# Side chains at the interface of a minibinder and a penicillin-binding protein

The starting design was a helical minibinder of 94 residues, modelled against a penicillin-binding protein from Bacillota, or possibly one domain of it. All structures here were computed, and every verdict on binding came from a prediction about the interface, not from a measurement.

Target sequence: MRFYDSEIKVLEVLWEHGELTAGQIAEILGKEDGWKRTTAYTVVQKCVDKGYIERKKPKFTCKALITKEEAQMSSVSEQIEKSYPSKIAFFKAYLNKDNLTNDEIKGLFQVIDDLKK

Starting binder sequence: SPSLRERRRRLRRQRREILEEMREALRELREVKRRRAAGEISAAEEAEEVAPIYDDLILLALSSPNRQHALRWLRDELGPKNSKIPIINELIAQ

Predicted structure:
């Protein structure tokens, strides 16, 4: 969980609506989630500081710099790193006959073969 | 790692750059208000034009290495009757 829930809520607004000013983000989150405007400004600025959002000229709109897919993969990667000493240790623990169907095992061979190219 | 002296110089430069950007945004704000006073734009047009400038001023202040100083500076520049004083005071209290 490298992303706090509040940061994800701001990103979700931008992923859905496109580029918005901080005031527009605050309006949406106020109506949908009951956020105070100060909360929205603070979280937007945290997202800018972390590089999740770019503040653009003209009109100083906010644009999400990360995609939903990137955020999801980053969160999964962070969880693995916290729980296992290496990616290989995670794969050894998770990828076994008790956890996978034969079709899933075949699919994993294809993924590995594609990585070899 | 940079020395403490180098880090302090970097932070001072960053604060100055943010304040200069805020001064530019304040000049834009004052120009919109001048146009409204001159009758060149409607009240609705003024409201639309100033909203993103206020957003930018608040975000710039929050981006400062010393955000308390930047927020208080902005409050002083806007004056006590400005519509944004309540939200700025709330941010200062955090």
């Amino acid at each position: 969980m490298r992303f706090y829930d509040s940061e994800i809520k701001v990103l979700e607004v931008l992923w859905e609506h496109g580029e918005l000013t901080a005031g527009q983000i605050a309006e949406i989150l106020g109506k949908e989630d009951g956020w105070k405007r100060t909360t929205a400004y603070t979280v937007v600025q945290k997202c800018v500081d972390k590089g999740y959002i770019e503040r653009k000229k003209p009109k100083f709109t906010c644009k999400a710099l990360i995609t939903k897919e990137e955020a999801q993969m980053s969160s999964v990667s962070e969880q693995i790193e916290k729980s296992y000493p290496s990616k290989i240790a995670f794969f050894k623990a998770y990828l076994n006959k008790d956890n996978l169907t034969n079709d899933e095992i075949k699919g994993l061979f294809q993924v590995i073969d594609d990585l070899k190219k | 790692s940079p020395s403490l002296r180098e880090r302090r110089r970097r932070l001072r430069r960053q604060r100055r750059e943010i304040l200069e950007e805020m001064r530019e945004a304040l000049r834009e704000l004052r120009e919109v208000k001048r146009r409204r006073a001159a009758g060149e734009i409607s009240a609705a047009e003024e409201a639309e034009e100033v909203a993103p400038i206020y957003d930018d001023l608040i975000l710039l202040a929050l981006s400062s290495p010393n955000r308390q100083h930047a927020l208080r500076w902005l409050r002083d520049e806007l004056g006590p009757k400005n519509s944004k004083i309540p939200i700025i005071n709330e941010l200062i209290a955090q």

The binder sat mainly on its second helix. There, Leu59 lay against the target's Ala22, Val44 and Arg55, while Ile58 and Leu62 rested on the target's Tyr41, with Leu62 also reaching Gln45. The binder's Asp55 hydrogen-bonded to the target's Tyr41 and Gly23 backbone, and its Asp56 formed a salt bridge with the target's Arg55. From the fourth helix, Ile87, Glu90 and Leu91 gathered around the target's Thr38.

Every substitution below was made in the binder, on the running best, which at first was the starting design.

## The flanks, at the target's Arg55 and Thr38

Design 1 was Leu60Phe/Arg67Glu/Glu90Ile. Leu60 had rested on the target's Arg55, Arg67 in the third helix had grazed the target's Thr42, and Glu90 had lain against the target's Thr38. The prediction was a steep decline in affinity from the running best. No reliable bound arrangement emerged, so there were no new contacts to examine. Reversing one charge and removing another may have mattered, but the effects could not be separated.

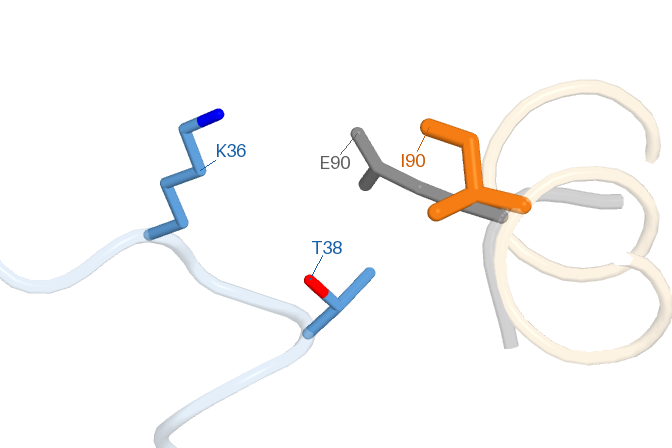
Glu90Ile beside the target's Lys36 and Thr38, with the old side chain gray, the new one orange and target residues blue. In every panel, a dashed line is a polar contact in that particular model; the text counts only contacts that most of the models share.

Design 2 paired Leu60Phe with Ile87Val. Leu60 had touched the target's Arg55, and Ile87 had spanned the target's Arg37, Thr38 and Tyr41. The pair yielded a binder predicted to grip about as firmly as the running best, and it was not kept. The binder shifted, its new Phe60 met the target's Phe60, and the shorter Val87 retained only the target's Tyr41. The binder's Glu21 gained a salt bridge to the target's Lys57, and Glu90 a hydrogen bond to the target's Thr38. Gains and losses may have roughly cancelled.

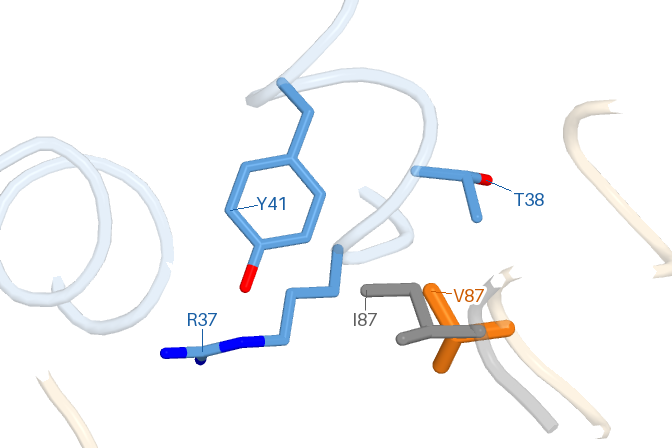
Ile87Val with the target's Arg37, Thr38 and Tyr41.

## The middle of the second helix and its neighbors

Design 3, Leu59Gln/Leu62Gln, changed the leucine on the target's Ala22, Val44 and Arg55 and the leucine on its Tyr41 and Gln45. One would expect this variant to bind far more weakly than the running best. The model could not place it with confidence. Glutamine is similar to leucine in size, but its amide is costly to bury without hydrogen-bond partners, which probably made it a poor match for this largely nonpolar patch.

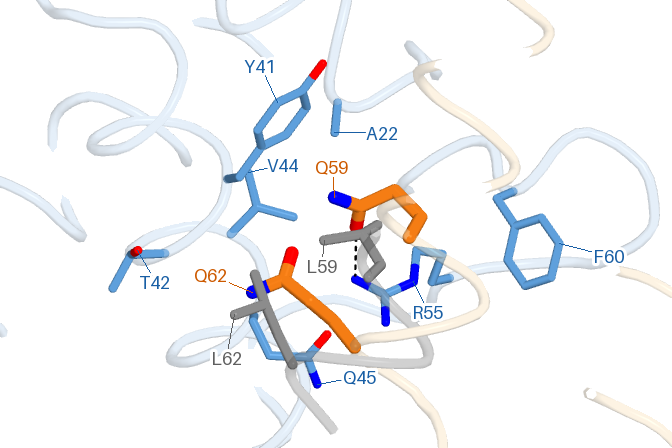
Leu59Gln/Leu62Gln among the target's Ala22, Tyr41, Val44, Gln45 and Arg55.

Design 4 was Leu59Glu/Leu60Tyr. Both leucines had touched the target's Arg55, and Leu59 had also reached its Ala22 and Val44. Affinity was estimated to be much lower than that of the running best, and the placement was uncertain. A glutamate near an arginine can look attractive, but this one would also have had to shed water beside nonpolar side chains. That cost was a plausible cause, although the tyrosine may have contributed.

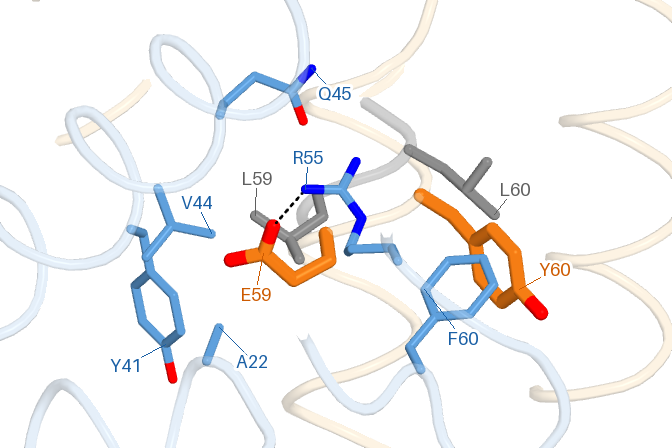
Leu59Glu/Leu60Tyr near the target's Ala22, Val44, Arg55 and Phe60.

Design 5, Leu62Phe/Glu90Tyr, put aromatic rings where Leu62 had met the target's Tyr41 and Gln45 and Glu90 had met its Thr38. Predicted affinity declined from the running best. With no dependable model of the complex, one could only suspect that a rigid ring fitted poorly at one site or both.

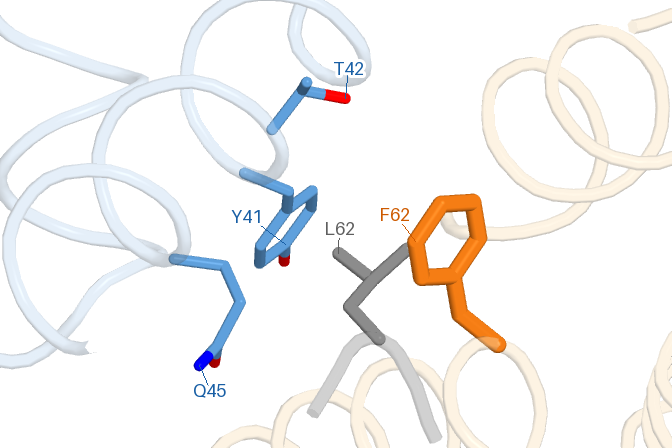
Leu62Phe, laid onto the earlier design's pose, with the target's Tyr41, Thr42 and Gln45.

Design 6 was Ala44Glu/Leu59Ala/Ser63Ala. The binder's Ala44 had made no lasting contact, Leu59 had covered the target's Ala22, Val44 and Arg55, and Ser63 had brushed the target's Gln45. The result was a binder predicted to grip less firmly than the running best. Glu44 stayed clear of the target, and Ala63 only skimmed the target's Gln45 and Arg55. Ala59 kept the target's Arg55 but lost Ala22 and Val44, while Ile87 lost the target's Arg37. Elsewhere the binder's Glu21 formed a salt bridge with the target's Lys57, and Leu60 reached the target's Phe60. These gains apparently did not make up for the space left unfilled at position 59.

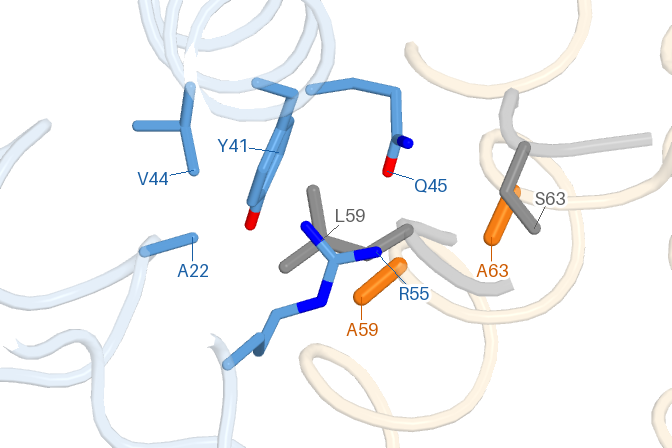
Leu59Ala/Ser63Ala facing the target's Ala22, Tyr41, Val44, Gln45 and Arg55.

Design 7 was Pro52Leu/Leu62Asn. Pro52 had leaned on a loop residue of the target, Lys59, and Leu62 on the target's Tyr41 and Gln45. Weaker binding than the running best would be expected here, and no clear binding mode was found. A short, polar asparagine would probably cover a tyrosine ring less well than leucine, though losing the proline could also have altered the helix.

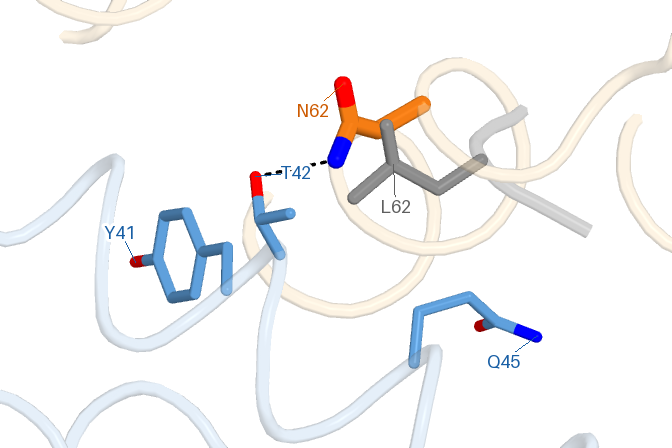
Leu62Asn beside the target's Tyr41, Thr42 and Gln45.

Design 8 combined Asp56Ala/Leu59Phe/Leu91Arg. Asp56 had paired with the target's Arg55 and touched its Phe60, Leu59 had sat on the target's Ala22, Val44 and Arg55, and Leu91 had met the target's Thr38. The estimated affinity fell far below that of the running best, with no trustworthy pose. Any of the changes could have been responsible: a lost polar partner, a bulky ring in the center, or a new positive charge near the target's Arg37.

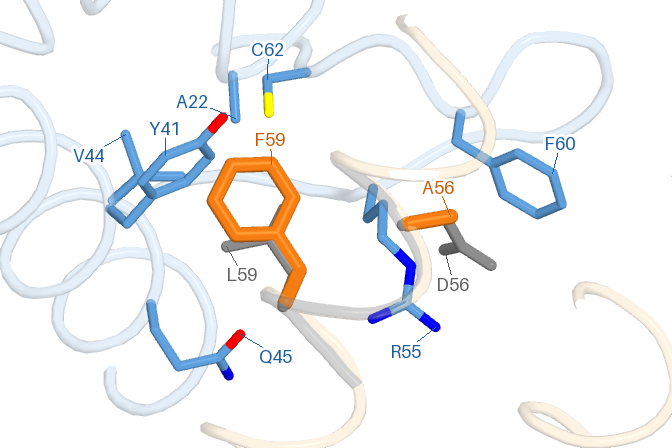
Asp56Ala/Leu59Phe, laid onto the earlier design's pose, with the target's Ala22, Val44, Arg55 and Phe60.

Design 9, Leu59Trp/Leu91Ile, replaced the leucine on the target's Ala22, Val44 and Arg55 and the one on its Thr38. The forecast was a drop in affinity from the running best, and the binder's position was unresolved. Both new residues were hydrophobic, which pointed to shape as the difficulty. Tryptophan was much the larger change and may have overfilled its site.

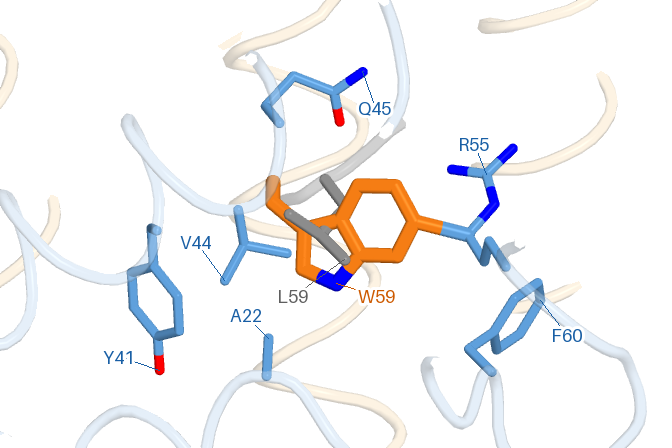
Leu59Trp among the target's Ala22, Tyr41, Val44, Arg55 and Phe60.

## Across the second and fourth helices

Design 10 was Leu60Trp/Ser63Arg/Ile87Tyr. Leu60 had lain on the target's Arg55, Ser63 had lightly touched its Gln45, and Ile87 had nestled against its Arg37, Thr38 and Tyr41. This gave a binder predicted to hold much less firmly than the running best. No convincing complex was obtained. Every substitution added bulk, so crowding was a reasonable guess, perhaps worsened by placing an arginine near the target's Arg55.

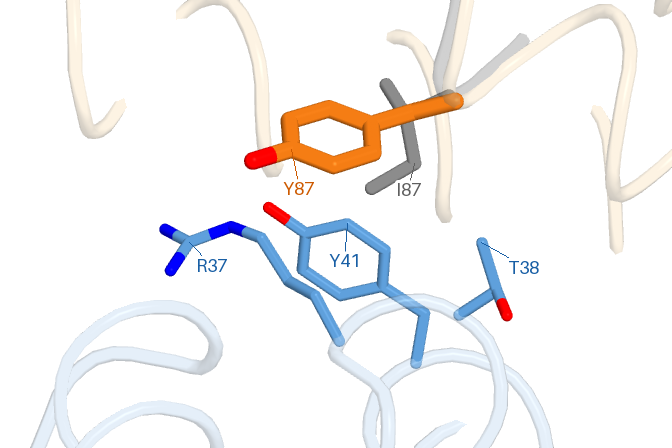
Ile87Tyr with the target's Arg37, Thr38 and Tyr41.

Design 11 was Leu59Ala/Leu62Phe/Glu90Ala. The old residues had contacted, in turn, the target's Ala22, Val44 and Arg55, its Tyr41 and Gln45, and its Thr38. One would expect far weaker binding than for the running best. Unlike design 6, which also carried Ala59, this variant had no well-defined pose. That suggested that the changes at 62 or 90 added to the harm, and that enlarging one side chain did not compensate for shrinking its neighbor.

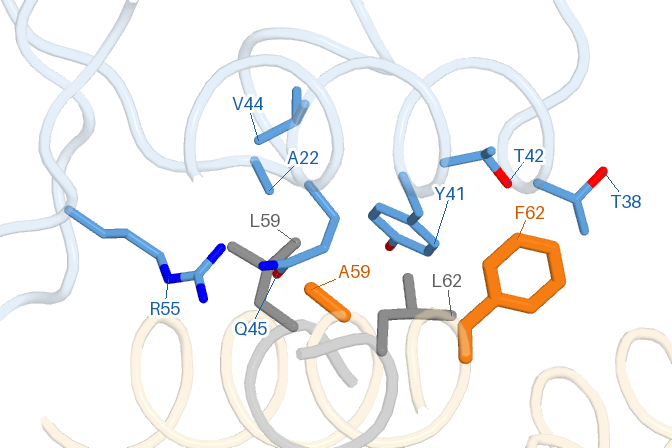
Leu59Ala/Leu62Phe facing the target's Ala22, Tyr41, Val44, Gln45 and Arg55.

Design 12, Leu59Ser/Ser63Gln, altered the leucine covering the target's Ala22, Val44 and Arg55 and the serine at the edge of its Gln45. Its affinity was estimated to be much lower than that of the running best, and the model did not settle on a placement. Being both small and polar, serine probably combined the drawbacks suspected for alanine and glutamine at position 59.

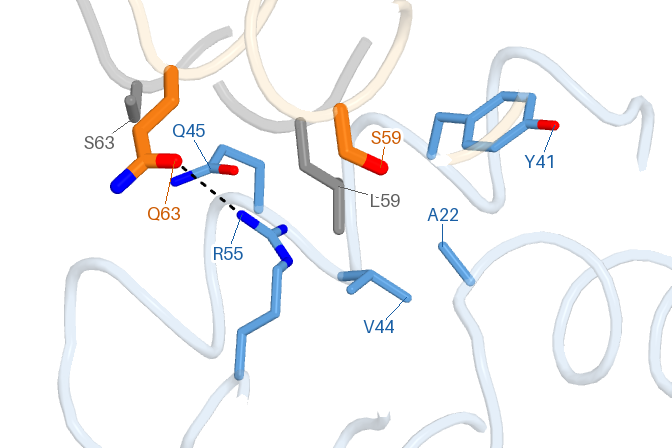
Leu59Ser/Ser63Gln near the target's Ala22, Tyr41, Val44, Gln45 and Arg55.

Design 13 was Ile58Leu/Leu62Pro. Both original residues had rested on the target's Tyr41, and Leu62 on its Gln45 as well. A large decline from the running best was predicted, without a credible bound structure. Proline lacks the backbone NH that a helix uses for hydrogen bonding, so it may have distorted the main binding helix. The milder change at 58 could not be judged separately.

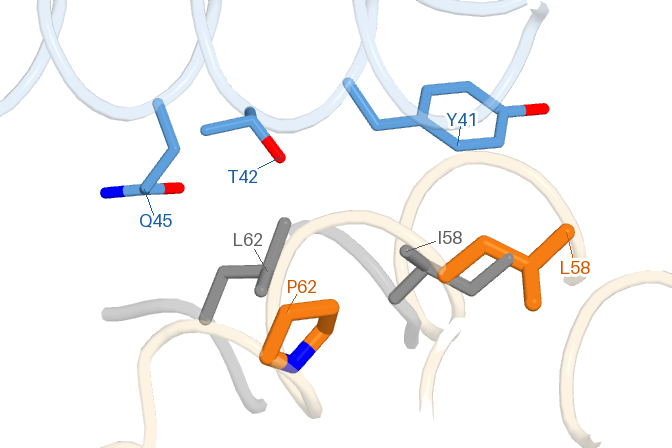
Ile58Leu/Leu62Pro beside the target's Tyr41, Thr42 and Gln45.

## Around the target's Gly23, Tyr41 and Arg55

Design 14 was Glu20Arg/Asp56Glu. Glu20, in the first helix, had no persistent contact with the target, whereas Asp56 had a salt bridge to the target's Arg55 and touched its Phe60. The pair produced a binder predicted to grip more firmly than the running best, and it became the new running best. Arg20 also stayed off the target. Glu56 gave up the salt bridge and only grazed the target's Lys57 and Phe60. Meanwhile Leu59 reached the target's Phe60, and Glu90 hydrogen-bonded to the target's Thr38. The contacts did not clearly explain the gain, but the original salt bridge was evidently dispensable in the model.

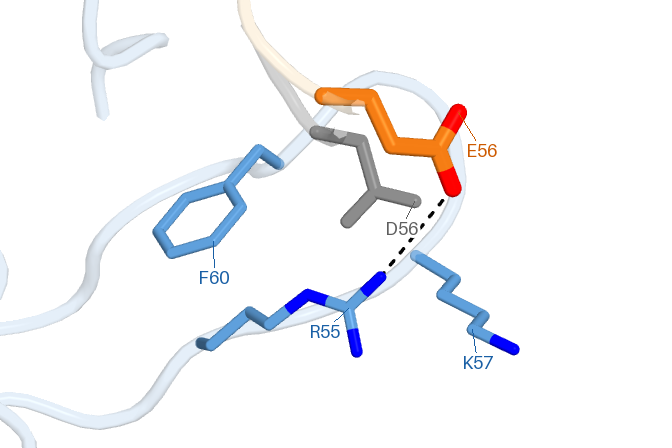
Asp56Glu with the target's Arg55, Lys57 and Phe60.

Design 15 applied Ala51Glu/Asp55Glu/Glu56Asn to design 14. Ala51 had no regular partner, and Glu56 had skimmed the target's Lys57 and Phe60. In that model Asp55 had hydrogen-bonded to the target's Gly23 backbone and Tyr41, leaned on that tyrosine, and formed a salt bridge with the target's Arg37. One would expect the variant to bind more tightly than the running best, which it replaced. Glu51 made no lasting contact. Glu55 kept the bond to the target's Gly23 and the packing on Tyr41, but lost the other polar links. Asn56 hydrogen-bonded to the target's Arg55 and lay against its Phe60. Pro52 lost the target's Lys59, and Leu59 lost the target's Phe60. A better fit at 56 may have outweighed these losses, although no design isolated it.

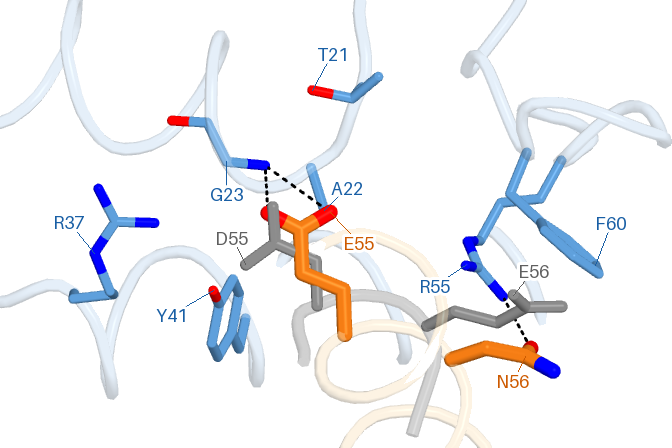
Asp55Glu/Glu56Asn with the target's Gly23, Arg37, Tyr41, Arg55 and Phe60.

Design 16 applied Glu55Asp/Leu59Ile to design 15. Glu55 had bonded to the target's Gly23 backbone and touched its Tyr41, and Leu59 by then rested on the target's Tyr41 and Arg55. Affinity was estimated to be higher than that of the running best, and both substitutions were carried forward. Asp55 kept the Gly23 bond while recovering the hydrogen bond to the target's Tyr41 and contact with its Ala22. Ile59 touched the target's Ala22, Tyr41, Val44 and Arg55. Pro52 returned to the target's Lys59, and Arg67 gained a hydrogen bond to the target's Gln45. The shorter acid and the branched isoleucine probably let the helix seat more snugly, though the credit could not be divided.

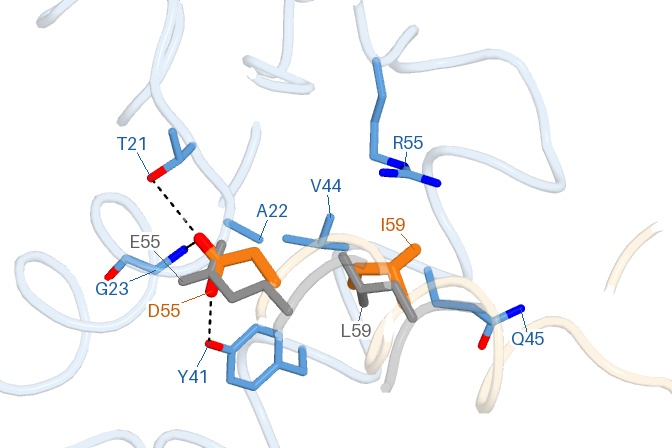
Glu55Asp/Leu59Ile among the target's Ala22, Gly23, Tyr41, Val44 and Arg55.

Design 17 applied Asp55Ala/Leu62Arg/Arg67Pro to design 16. Asp55 had bonded to the target's Gly23 and Tyr41 and touched its Ala22, Leu62 had covered the target's Tyr41 and Gln45, and Arg67 had bonded to that same Gln45. Predicted affinity fell sharply from the running best, and no secure pose remained. Alanine could not make the aspartate's hydrogen bonds, arginine brought charge to a packing position, and proline may have disturbed the third helix. Any of these could have contributed.

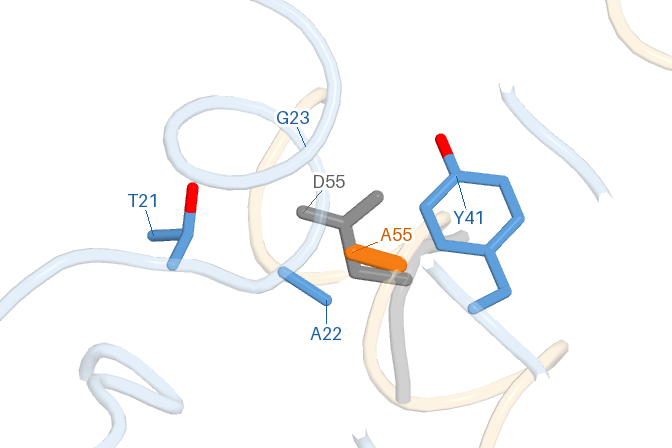
Asp55Ala with the target's Thr21, Ala22, Gly23 and Tyr41.

## The whole interface

The best design overall was design 16, which differed from the start by Glu20Arg/Ala51Glu/Asp56Asn/Leu59Ile. Its interface was modelled with confidence, and it was predicted to bind far better than the starting design.

Final binder sequence: SPSLRERRRRLRRQRREILREMREALRELREVKRRRAAGEISAAEEAEEVEPIYDNLIILALSSPNRQHALRWLRDELGPKNSKIPIINELIAQ

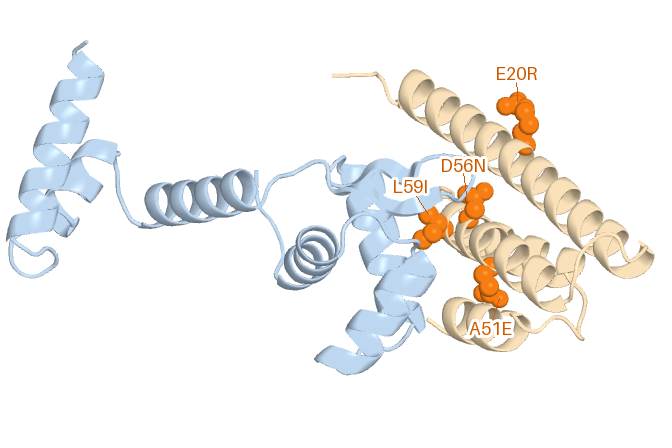
The final complex, with the target pale blue, the binder pale orange and the side chains that differ from the start as orange spheres.

The predictions favored a center of medium-sized aliphatic side chains: Ile58, Ile59 and Leu62 around the target's Tyr41, with Ile59 also reaching the target's Ala22, Val44 and Arg55. Beside these, they favored Asp55 for hydrogen bonds to the target's Gly23 backbone and Tyr41, and a neutral Asn56 against the target's Arg55 and Phe60. Pro52 on the target's Lys59 and Arg67 on its Gln45 held the edges. Ile87, Glu90 and Leu91 covered the target's Thr38, to which the binder's terminal Gln94 added a hydrogen bond. Arg20 and Glu51 were carried along without steady contact, and their value was unclear.

The predictions disfavored designs with small, polar, charged or aromatic residues at 59, with phenylalanine or a polar or charged residue at 62, or with new prolines in the binding helices. Because substitutions always came in groups, these were patterns across designs and not separate effects. Overall, the models favored a close aliphatic fit at the center of this site, bordered by short polar side chains able to form hydrogen bonds.